# Fitting a helical minibinder to a MobA-like protein

A site that mixes oily side chains with charges and exposed loop backbone poses a chemical problem: a binder must cover the nonpolar parts without stranding polar groups away from water. The target here, a MobA-like NTP transferase domain-containing protein from Bacillales, presented such a site to an 80-residue minibinder. All structures and binding effects were model predictions, and experiments might show otherwise.

Target sequence: MKITGLYLAAGHSLRMGMNKLSLPFGDHLLGMWALEKAIHSQLDEIIIISNQVNALPYKTAEDEICMVTMIEGEGPNQSDSIKAGLDKAIEYQSDAIMILLADQPFISTKIINQLINIYKQDHTRSFVAPLMDESMRPPILLSKTLFKDLYKLEGDQGAKQILMEKRQEGVLVPFLDRKIFVDIDTIDEYLFWTQNIQSMSLEESNE

Starting binder: NHELYNRAGELFREAYQAESKDELREALRQAAEVLAELAETEEERAVVEQLFRVLDYEDFPERFFALFIRFLQLRKERMQ

This is the structural model for those sequences.
């Protein structure tokens, strides 16, 4: 079974024109936190969908078995990025994809692996998604049986758009910790979370 | 200016990849030069001046980051 991560990193800049993914955030760039966790997960490969100007600075480690490929998004919208990544995943003969967002810095390798393990236990389920506050949240794992439906996405729609009507076909995994699924979309959110992650980093270094 | 913001992002990526303190200091110095070009007010320019000065401190990465956050706060206040 081959599970491919689609790491969506072609998002728009913050209101003032800054690329949010290249901003410092703790000990990494904002867009590197979830990528590092995905690279060290059970994902067999990762396709990074980015633009050339904002390419993420990843480095292949000698102990890394996860294949990482970077491609350009084919348009300005999230659905364009998903479709571009999906085309490549189909070329790679993926059995499932996991859609990850680069602006969710608190996603962990443990959560990624939890979703993968649930899917591996029952392949009859067409997707596995976190559920928090009665809403599906990325990262979302989708079986190839849903790839055709993903091509129907338009504009800034994500996988959640098609899964709301297919809830019975998948597994919803409940989570209570809202921090896990925080996405950084505004300068106010960046300022708030960067101050909080810096404080937590200092506490960890004291141990 | 969109091009200047992209240059700043590239320099932060270079700083992230730095393998020595000297490489990190140089990448941050260049980022401060880009922020100097972006500065539009006396307050922003004063923060940029401080960005250059903290590079001589032993804990320059932490000080630089705190001042960068201050620069963004000043920019945000003007956009309201």
């Amino acid at each position: 079974m081959k599970i491919t991560g689609l790491y969506l990193a072609a998002g728009h800049s913050l209101r003032m024109g800054m690329n949010k993914l290249s901003l410092p955030f703790g000990d990494h760039l904002l867009g590197m936190w979830a990528l590092e966790k995905a690279i060290h997960s059970q994902l067999d490969e990762i396709i990074i969908i980015s633009n050339q100007v904002n390419a993420l600075p990843y480095k292949t480690a000698e102990d890394e078995i996860c294949m990482v490929t970077m491609i350009e998004g084919e348009g300005p919208n999230q659905s364009d990025s998903i479709k571009a990544g999906l085309d490549k995943a189909i070329e790679y003969q993926s059995d499932a994809i996991m859609i990850l967002l680069a602006d969710q810095p608190f996603i962990s390798t443990k959560i990624i692996n939890q979703l993968i393990n649930i899917y591996k236990q029952d392949h009859t389920r067409s997707f596995v998604a976190p559920l928090m506050d009665e809403s599906m949240r990325p990262p979302i794992l989708l079986s190839k049986t849903l790839f055709k439906d993903l091509y129907k996405l338009e504009g800034d729609q994500g996988a959640k758009q098609i899964l709301m009507e297919k809830r019975q076909e998948g597994v919803l995994v409940p989570f209570l910790d809202r921090k896990i699924f925080v996405d950084i979309d505004t300068i106010d959110e960046y300022l708030f979370w960067t101050q909080n992650i810096q404080s937590m980093s200092l506490e960890e270094s004291n141990e | 200016n969109h091009e200047l913001y992209n240059r700043a992002g590239e320099l932060f990526r270079e700083a992230y990849q730095a393998e020595s303190k000297d490489e990190l200091r140089e990448a941050l110095r260049q980022a401060a030069e880009v922020l100097a070009e972006l500065a539009e007010t006396e307050e922003e320019r004063a923060v940029v001046e401080q960005l250059f000065r903290v590079l001589d401190y032993e804990d320059f990465p932490e000080r630089f980051f705190a001042l960068f956050i201050r620069f963004l706060q000043l920019r945000k206040e003007r956009m309201q």

The binder faced the target with helices 1 and 4. Each candidate was made from, and compared with, the best design so far, called the template.

## p.Asn6Ser + p.Arg13Ala + p.Tyr16His

The call for p.Asn6Ser + p.Arg13Ala + p.Tyr16His was that predicted binding went down. In helix 1, Arg13 had hydrogen-bonded to target Ser22 and the backbone of Val53 and Ala55, and Tyr16 to target His28, while Asn6 only grazed target Val53. The candidate could not be placed reliably. Lost hydrogen bonds were a plausible cause, though no change was isolated.

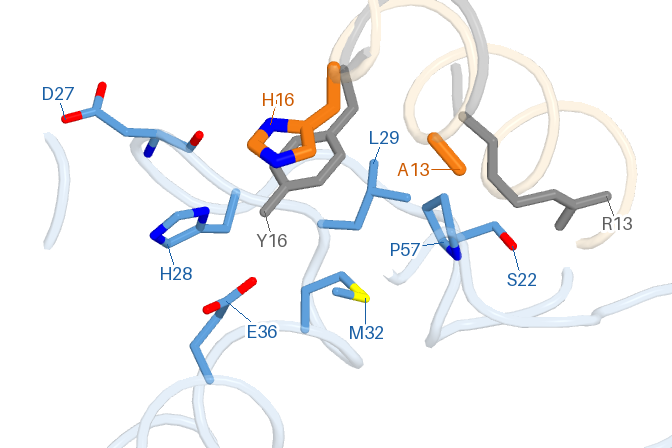
The p.Tyr16His and p.Arg13Ala changes are overlaid on the template pose, with old side chains gray, new ones orange, and target residues, including Ser22, His28 and Pro57, blue. Each close-up shows one of several predicted models, with close polar atoms joined by dashes; the discussion ignores those that don't recur across predictions.

## p.Phe65Gln

The p.Phe65Gln change led to a loss in predicted affinity. Phe65, in helix 4, had rested against target Pro24 and Thr194, and no dependable pose emerged with glutamine. In this template, the amide apparently did not make up for the ring's packing.

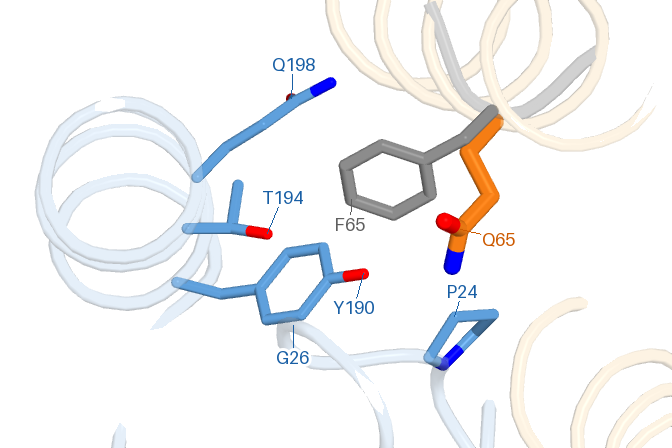
The p.Phe65Gln change is overlaid on the template pose near target Pro24, Gly26 and Thr194.

## p.Gln17Val

Of the template and the p.Gln17Val candidate, the better predicted binder was the candidate, by far. Both residues, in helix 1, lay against target Pro57. Compact, nonpolar valine probably suited the proline ring better than a flexible amide did. Val17 was carried forward.

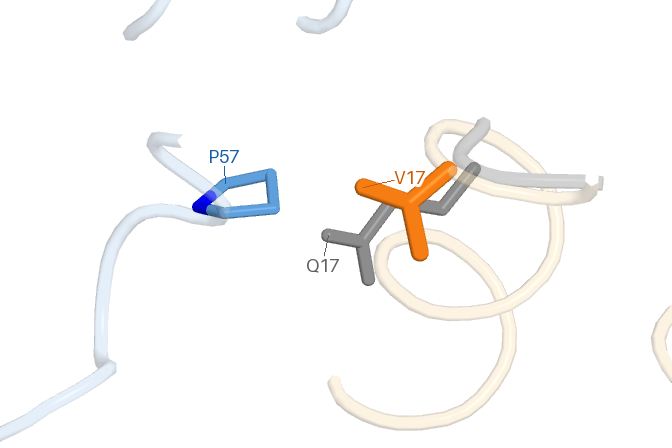
The p.Gln17Val change is shown beside target Pro57.

## p.Leu72Trp

For p.Leu72Trp, the call was a steep fall in predicted binding. Leu72, in helix 4, had nestled among target Met16, Ile187, Tyr190 and Leu191. With tryptophan the binder's placement became uncertain, suggesting that this hydrophobic hollow had no room for an indole.

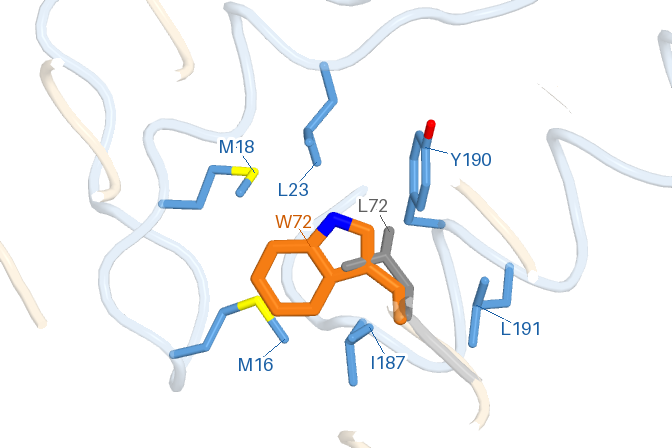
The p.Leu72Trp change is overlaid on the template pose among target Met16, Ile187, Tyr190 and Leu191.

## p.Phe68Gln + p.Ile69Leu + p.Arg75Tyr

Together, p.Phe68Gln + p.Ile69Leu + p.Arg75Tyr gave a large loss in predicted affinity. Along helix 4, Phe68 had met target Leu23, Ile69 target Tyr190, Leu191 and Thr194, and Arg75 target Met16. No trustworthy complex was obtained. Reshaping this largely nonpolar face may have spoiled its fit, but the changes could not be separated.

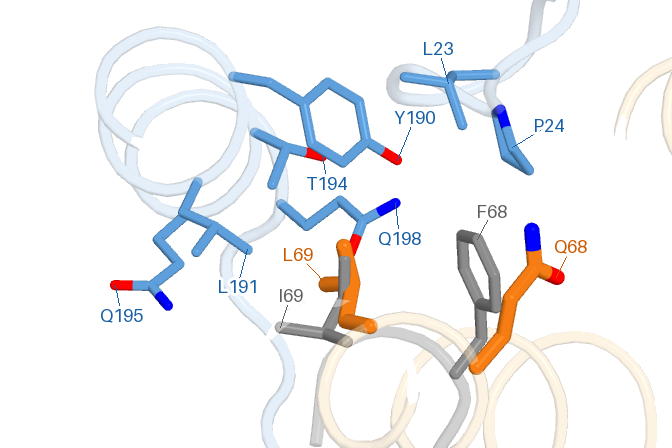
The p.Ile69Leu and p.Phe68Gln changes are overlaid on the template pose near target Leu23, Tyr190 and Thr194.

## p.Tyr5Val + p.Leu72Phe + p.Lys76Ser

Between the template and p.Tyr5Val + p.Leu72Phe + p.Lys76Ser, the template was predicted to bind far better. Binder Tyr5 had covered target Met16, Gly17 and Met18, and binder Lys76 had formed a salt bridge with target Asp188. The candidate, whose pose was unresolved, shortened both and put a ring into the hollow that binder Leu72 had filled. Any of these could have hurt.

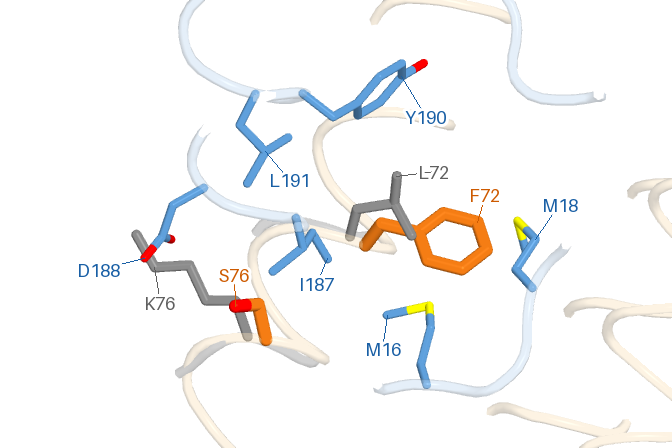
The p.Leu72Phe and p.Lys76Ser changes are overlaid on the template pose near target Met16, Asp188 and Tyr190.

## p.Tyr16Glu

The call for p.Tyr16Glu was that modelled binding dropped sharply. Besides its hydrogen bond, Tyr16 in helix 1 had packed against target His28, Leu29, Met32 and Pro57. Glutamate gave no reliable pose, and its charge was probably a poor substitute for a broad ring on this mostly nonpolar patch.

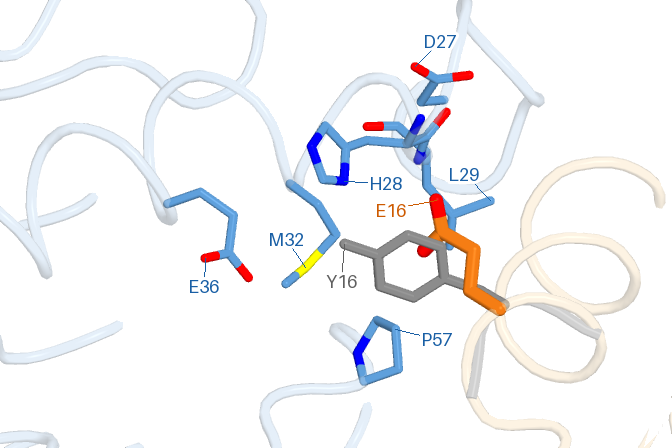
The p.Tyr16Glu change is overlaid on the template pose among target His28, Leu29, Met32 and Pro57.

## p.Phe12Arg

The p.Phe12Arg change brought a large loss in predicted affinity. Phe12, in helix 1, had leaned on target Pro24, a commonly favorable pairing of rings. The arginine candidate could not be positioned with confidence, perhaps because burying a charge there was costly.

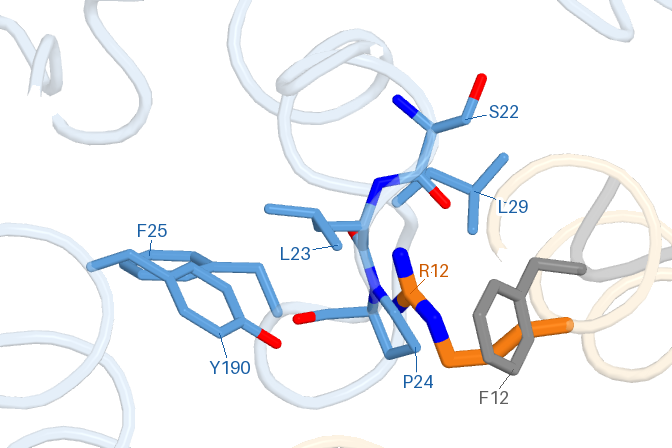
The p.Phe12Arg change is overlaid on the template pose near target Ser22, Pro24 and Leu29.

## p.Ala8Leu

Of the template and the p.Ala8Leu candidate, the candidate was expected to bind far better. Ala8, in helix 1, had scarcely reached target Met18, whereas leucine packed against it, probably filling a hydrophobic gap. Binder Val17 also gained contact with target Lys59. Leu8 joined the template.

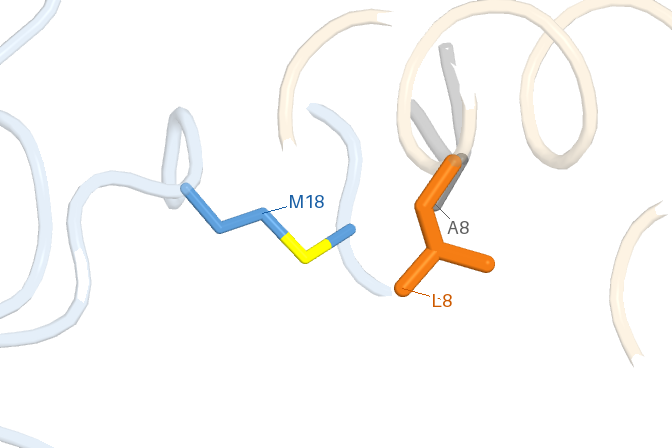
The p.Ala8Leu change is shown beside target Met18.

## p.Leu8Tyr + p.Glu19Ile + p.Phe68Tyr

For p.Leu8Tyr + p.Glu19Ile + p.Phe68Tyr, the call was much weaker predicted binding. Glu19, in a binder loop, gave up the charge that had paired with target Lys59. The tyrosines added bulk and hydroxyls where binder Leu8 and Phe68 had met target Met18 and Leu23, respectively. Each change might have contributed, and no firm pose was available to inspect.

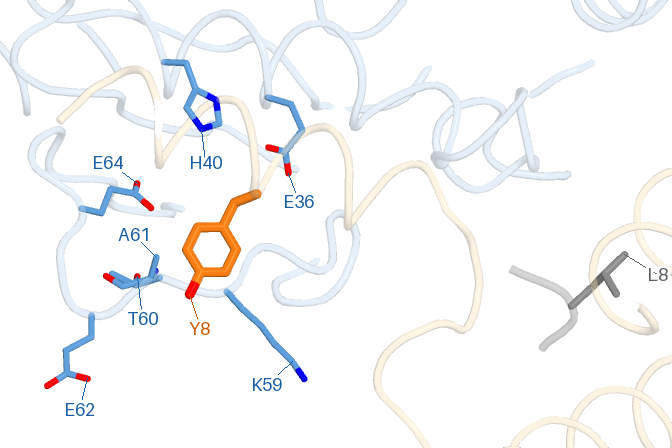
The p.Leu8Tyr change is overlaid on the template pose, with target Glu36, His40 and Lys59 among the residues drawn.

## p.Leu8Phe

The p.Leu8Phe change produced a large loss in computed affinity. Phenylalanine still reached target Met18, but binder Ile69, over on helix 4, lost target Thr194. The rigid ring may have shifted the binder, implying that position 8 preferred an intermediate size.

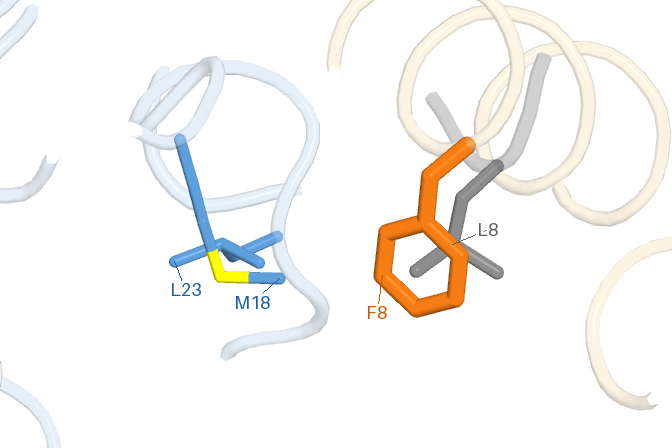
The p.Leu8Phe change is shown with target Met18 and Leu23.

## p.His2Arg

Of the template and the p.His2Arg candidate, neither was the better predicted binder. His2, at the start of helix 1, had only brushed target Gly17, and arginine found no lasting partner. Little seemed to be at stake at this edge, and the template kept His2.

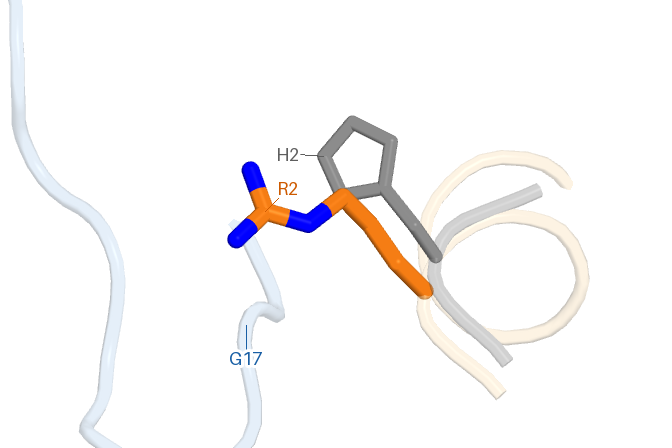
The p.His2Arg change is shown with target Gly17.

## p.Tyr5Arg

The call for p.Tyr5Arg was that predicted binding fell a long way. From helix 1, tyrosine had spanned target Met16, Gly17 and Met18, but arginine kept only Met18. Binder Val17 also lost its packing against target Lys59. A flat ring probably covered the methionine loop better than a slender, charged chain.

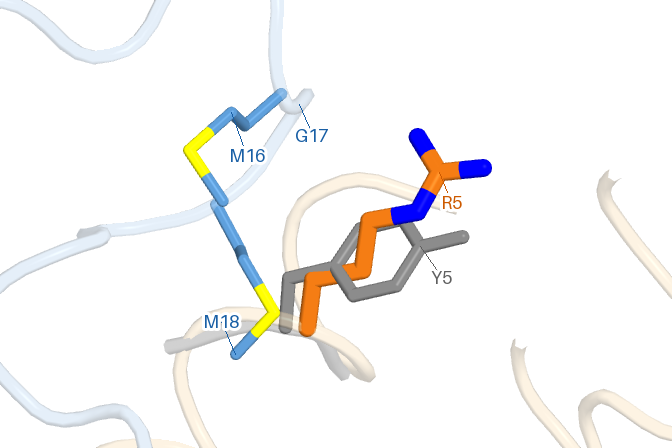
The p.Tyr5Arg change is shown beside target Met16, Gly17 and Met18.

## p.His2Glu + p.Phe65Gln + p.Arg75Met

Combining p.His2Glu + p.Phe65Gln + p.Arg75Met gave a gain in predicted affinity, and all three entered the template. Binder Gln65 retained target Pro24, let go of Thr194 and hydrogen-bonded to the backbone of Gly26. Binder Glu2 had no stable contact, and Met75, like the arginine it replaced, only skimmed target Met16. Elsewhere, binder Arg13 lost target Leu29, and binder Ile69 lost target Tyr190 and Leu191.

The new hydrogen bond may have helped, but p.Phe65Gln alone had lowered predicted binding in the starting design. Its effect perhaps depended on the surrounding sequence, so the credit belonged to the combination.

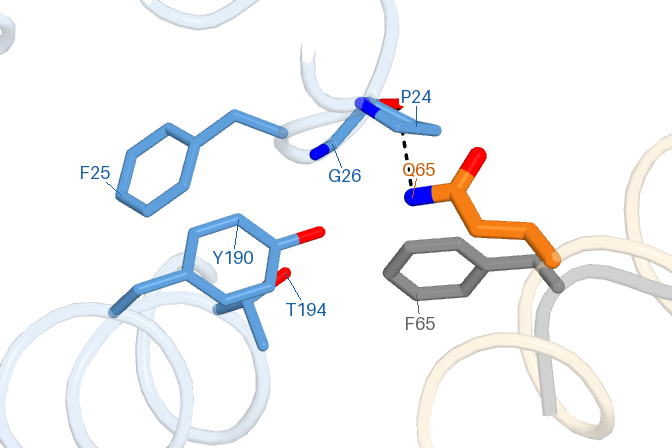
The p.Phe65Gln change is shown with target Pro24, Gly26 and Thr194.

## p.Phe12Val

Between the template and p.Phe12Val, the template was much the better predicted binder. Valine only grazed target Pro24, where the ring had packed, along with Ser22 and Leu29. Binder Gln65 also lost Pro24, and binder Arg13 its hydrogen bond to target Ala55. Taken with the arginine result, this suggested that position 12 needed both bulk and nonpolar character.

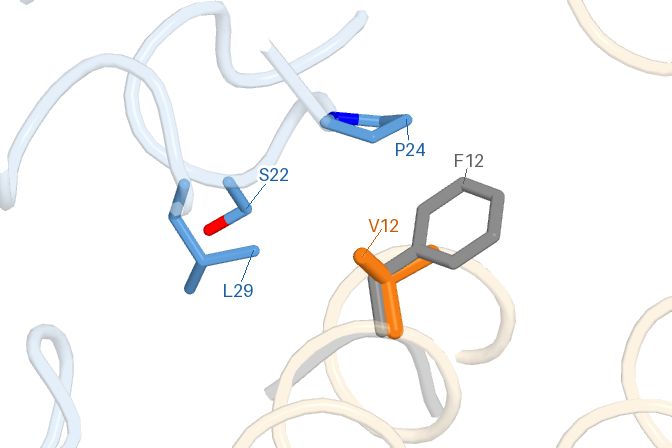
The p.Phe12Val change is shown with target Ser22, Pro24 and Leu29.

## p.Val17Trp + p.Ile69Ser + p.Gln73Met

For p.Val17Trp + p.Ile69Ser + p.Gln73Met, the call was a large drop in modelled binding. Binder Trp17 kept target Pro57 and Lys59 and hydrogen-bonded to the Pro57 backbone. In helix 4, however, Ile69 had packed against target Thr194 and Gln195, and Gln73 against target Leu191, while their replacements made only glancing contact. Hydrogen bonds to target Ala55 and Gly26 also disappeared. These losses plausibly outweighed anything tryptophan offered.

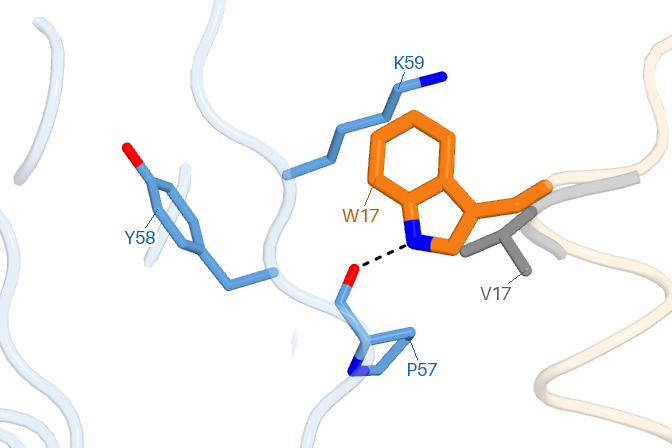
The p.Val17Trp change is shown beside target Pro57, Tyr58 and Lys59.

## p.Gly9His + p.Gln65Leu + p.Gln73His

The p.Gly9His + p.Gln65Leu + p.Gln73His candidate showed a large loss in predicted affinity. In helix 1, Gly9 had hardly touched target Ser22, whereas histidine packed against Met18, Asn19 and Ser22 and bonded to the Asn19 backbone. Binder His73 added a hydrogen bond to target Gln195, and binder Leu72 gained target Leu191. Against that, binder Leu65 could not bond to target Gly26, and binder Arg13 lost target Ala55. The contacts did not readily explain so large a fall.

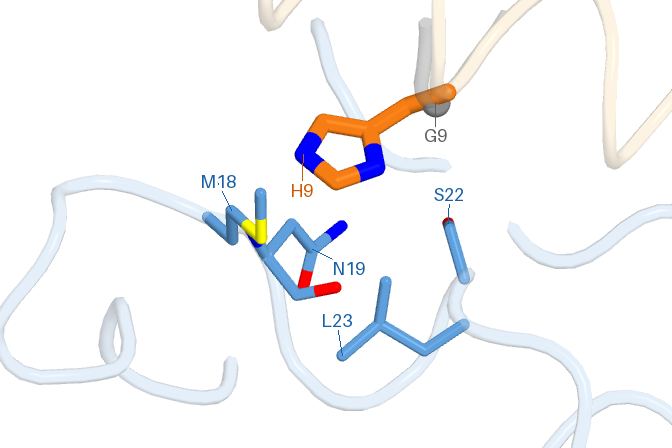
The p.Gly9His change is shown with target Met18, Asn19 and Ser22.

## The resulting design

The best design carried p.His2Glu + p.Ala8Leu + p.Gln17Val + p.Phe65Gln + p.Arg75Met. It was predicted to bind far better than the start, with a confidently modelled interface.

Final binder: NEELYNRLGELFREAYVAESKDELREALRQAAEVLAELAETEEERAVVEQLFRVLDYEDFPERFQALFIRFLQLMKERMQ

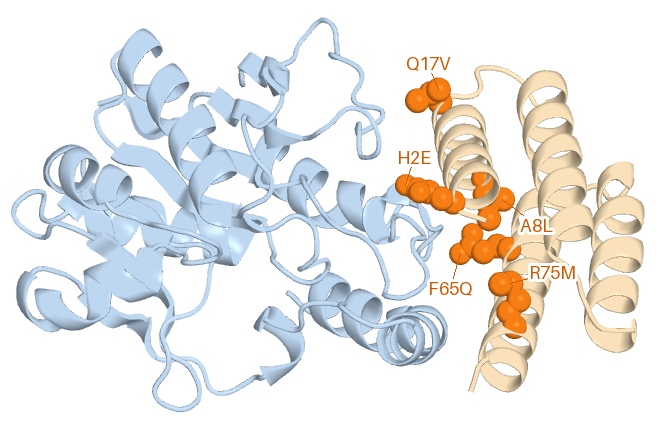
The whole complex is shown with the target pale blue, the binder pale orange and side chains that differ from the start as orange spheres.

## What this target wanted

On binder helix 1, the predictions favored aromatic rings at positions 5, 12 and 16, facing the target's methionine loop, Pro24 and the His28 patch, respectively. They also favored modest aliphatic side chains: Leu8 against target Met18 and Val17 against target Pro57. Binder Arg13 supplied hydrogen bonds, though it was never varied alone.

On helix 4, they favored leucine at position 72 beside target Tyr190. Support for nonpolar Phe68 and Ile69, for Lys76 opposite target Asp188, and for Gln65 at the target's Gly26 backbone came only from combined changes.

The predictions argued against charge at binder positions 5, 12 and 16, a small residue at 12, and aromatic bulk at 8 or 72. They rewarded matching size and polarity more reliably than simply adding contacts.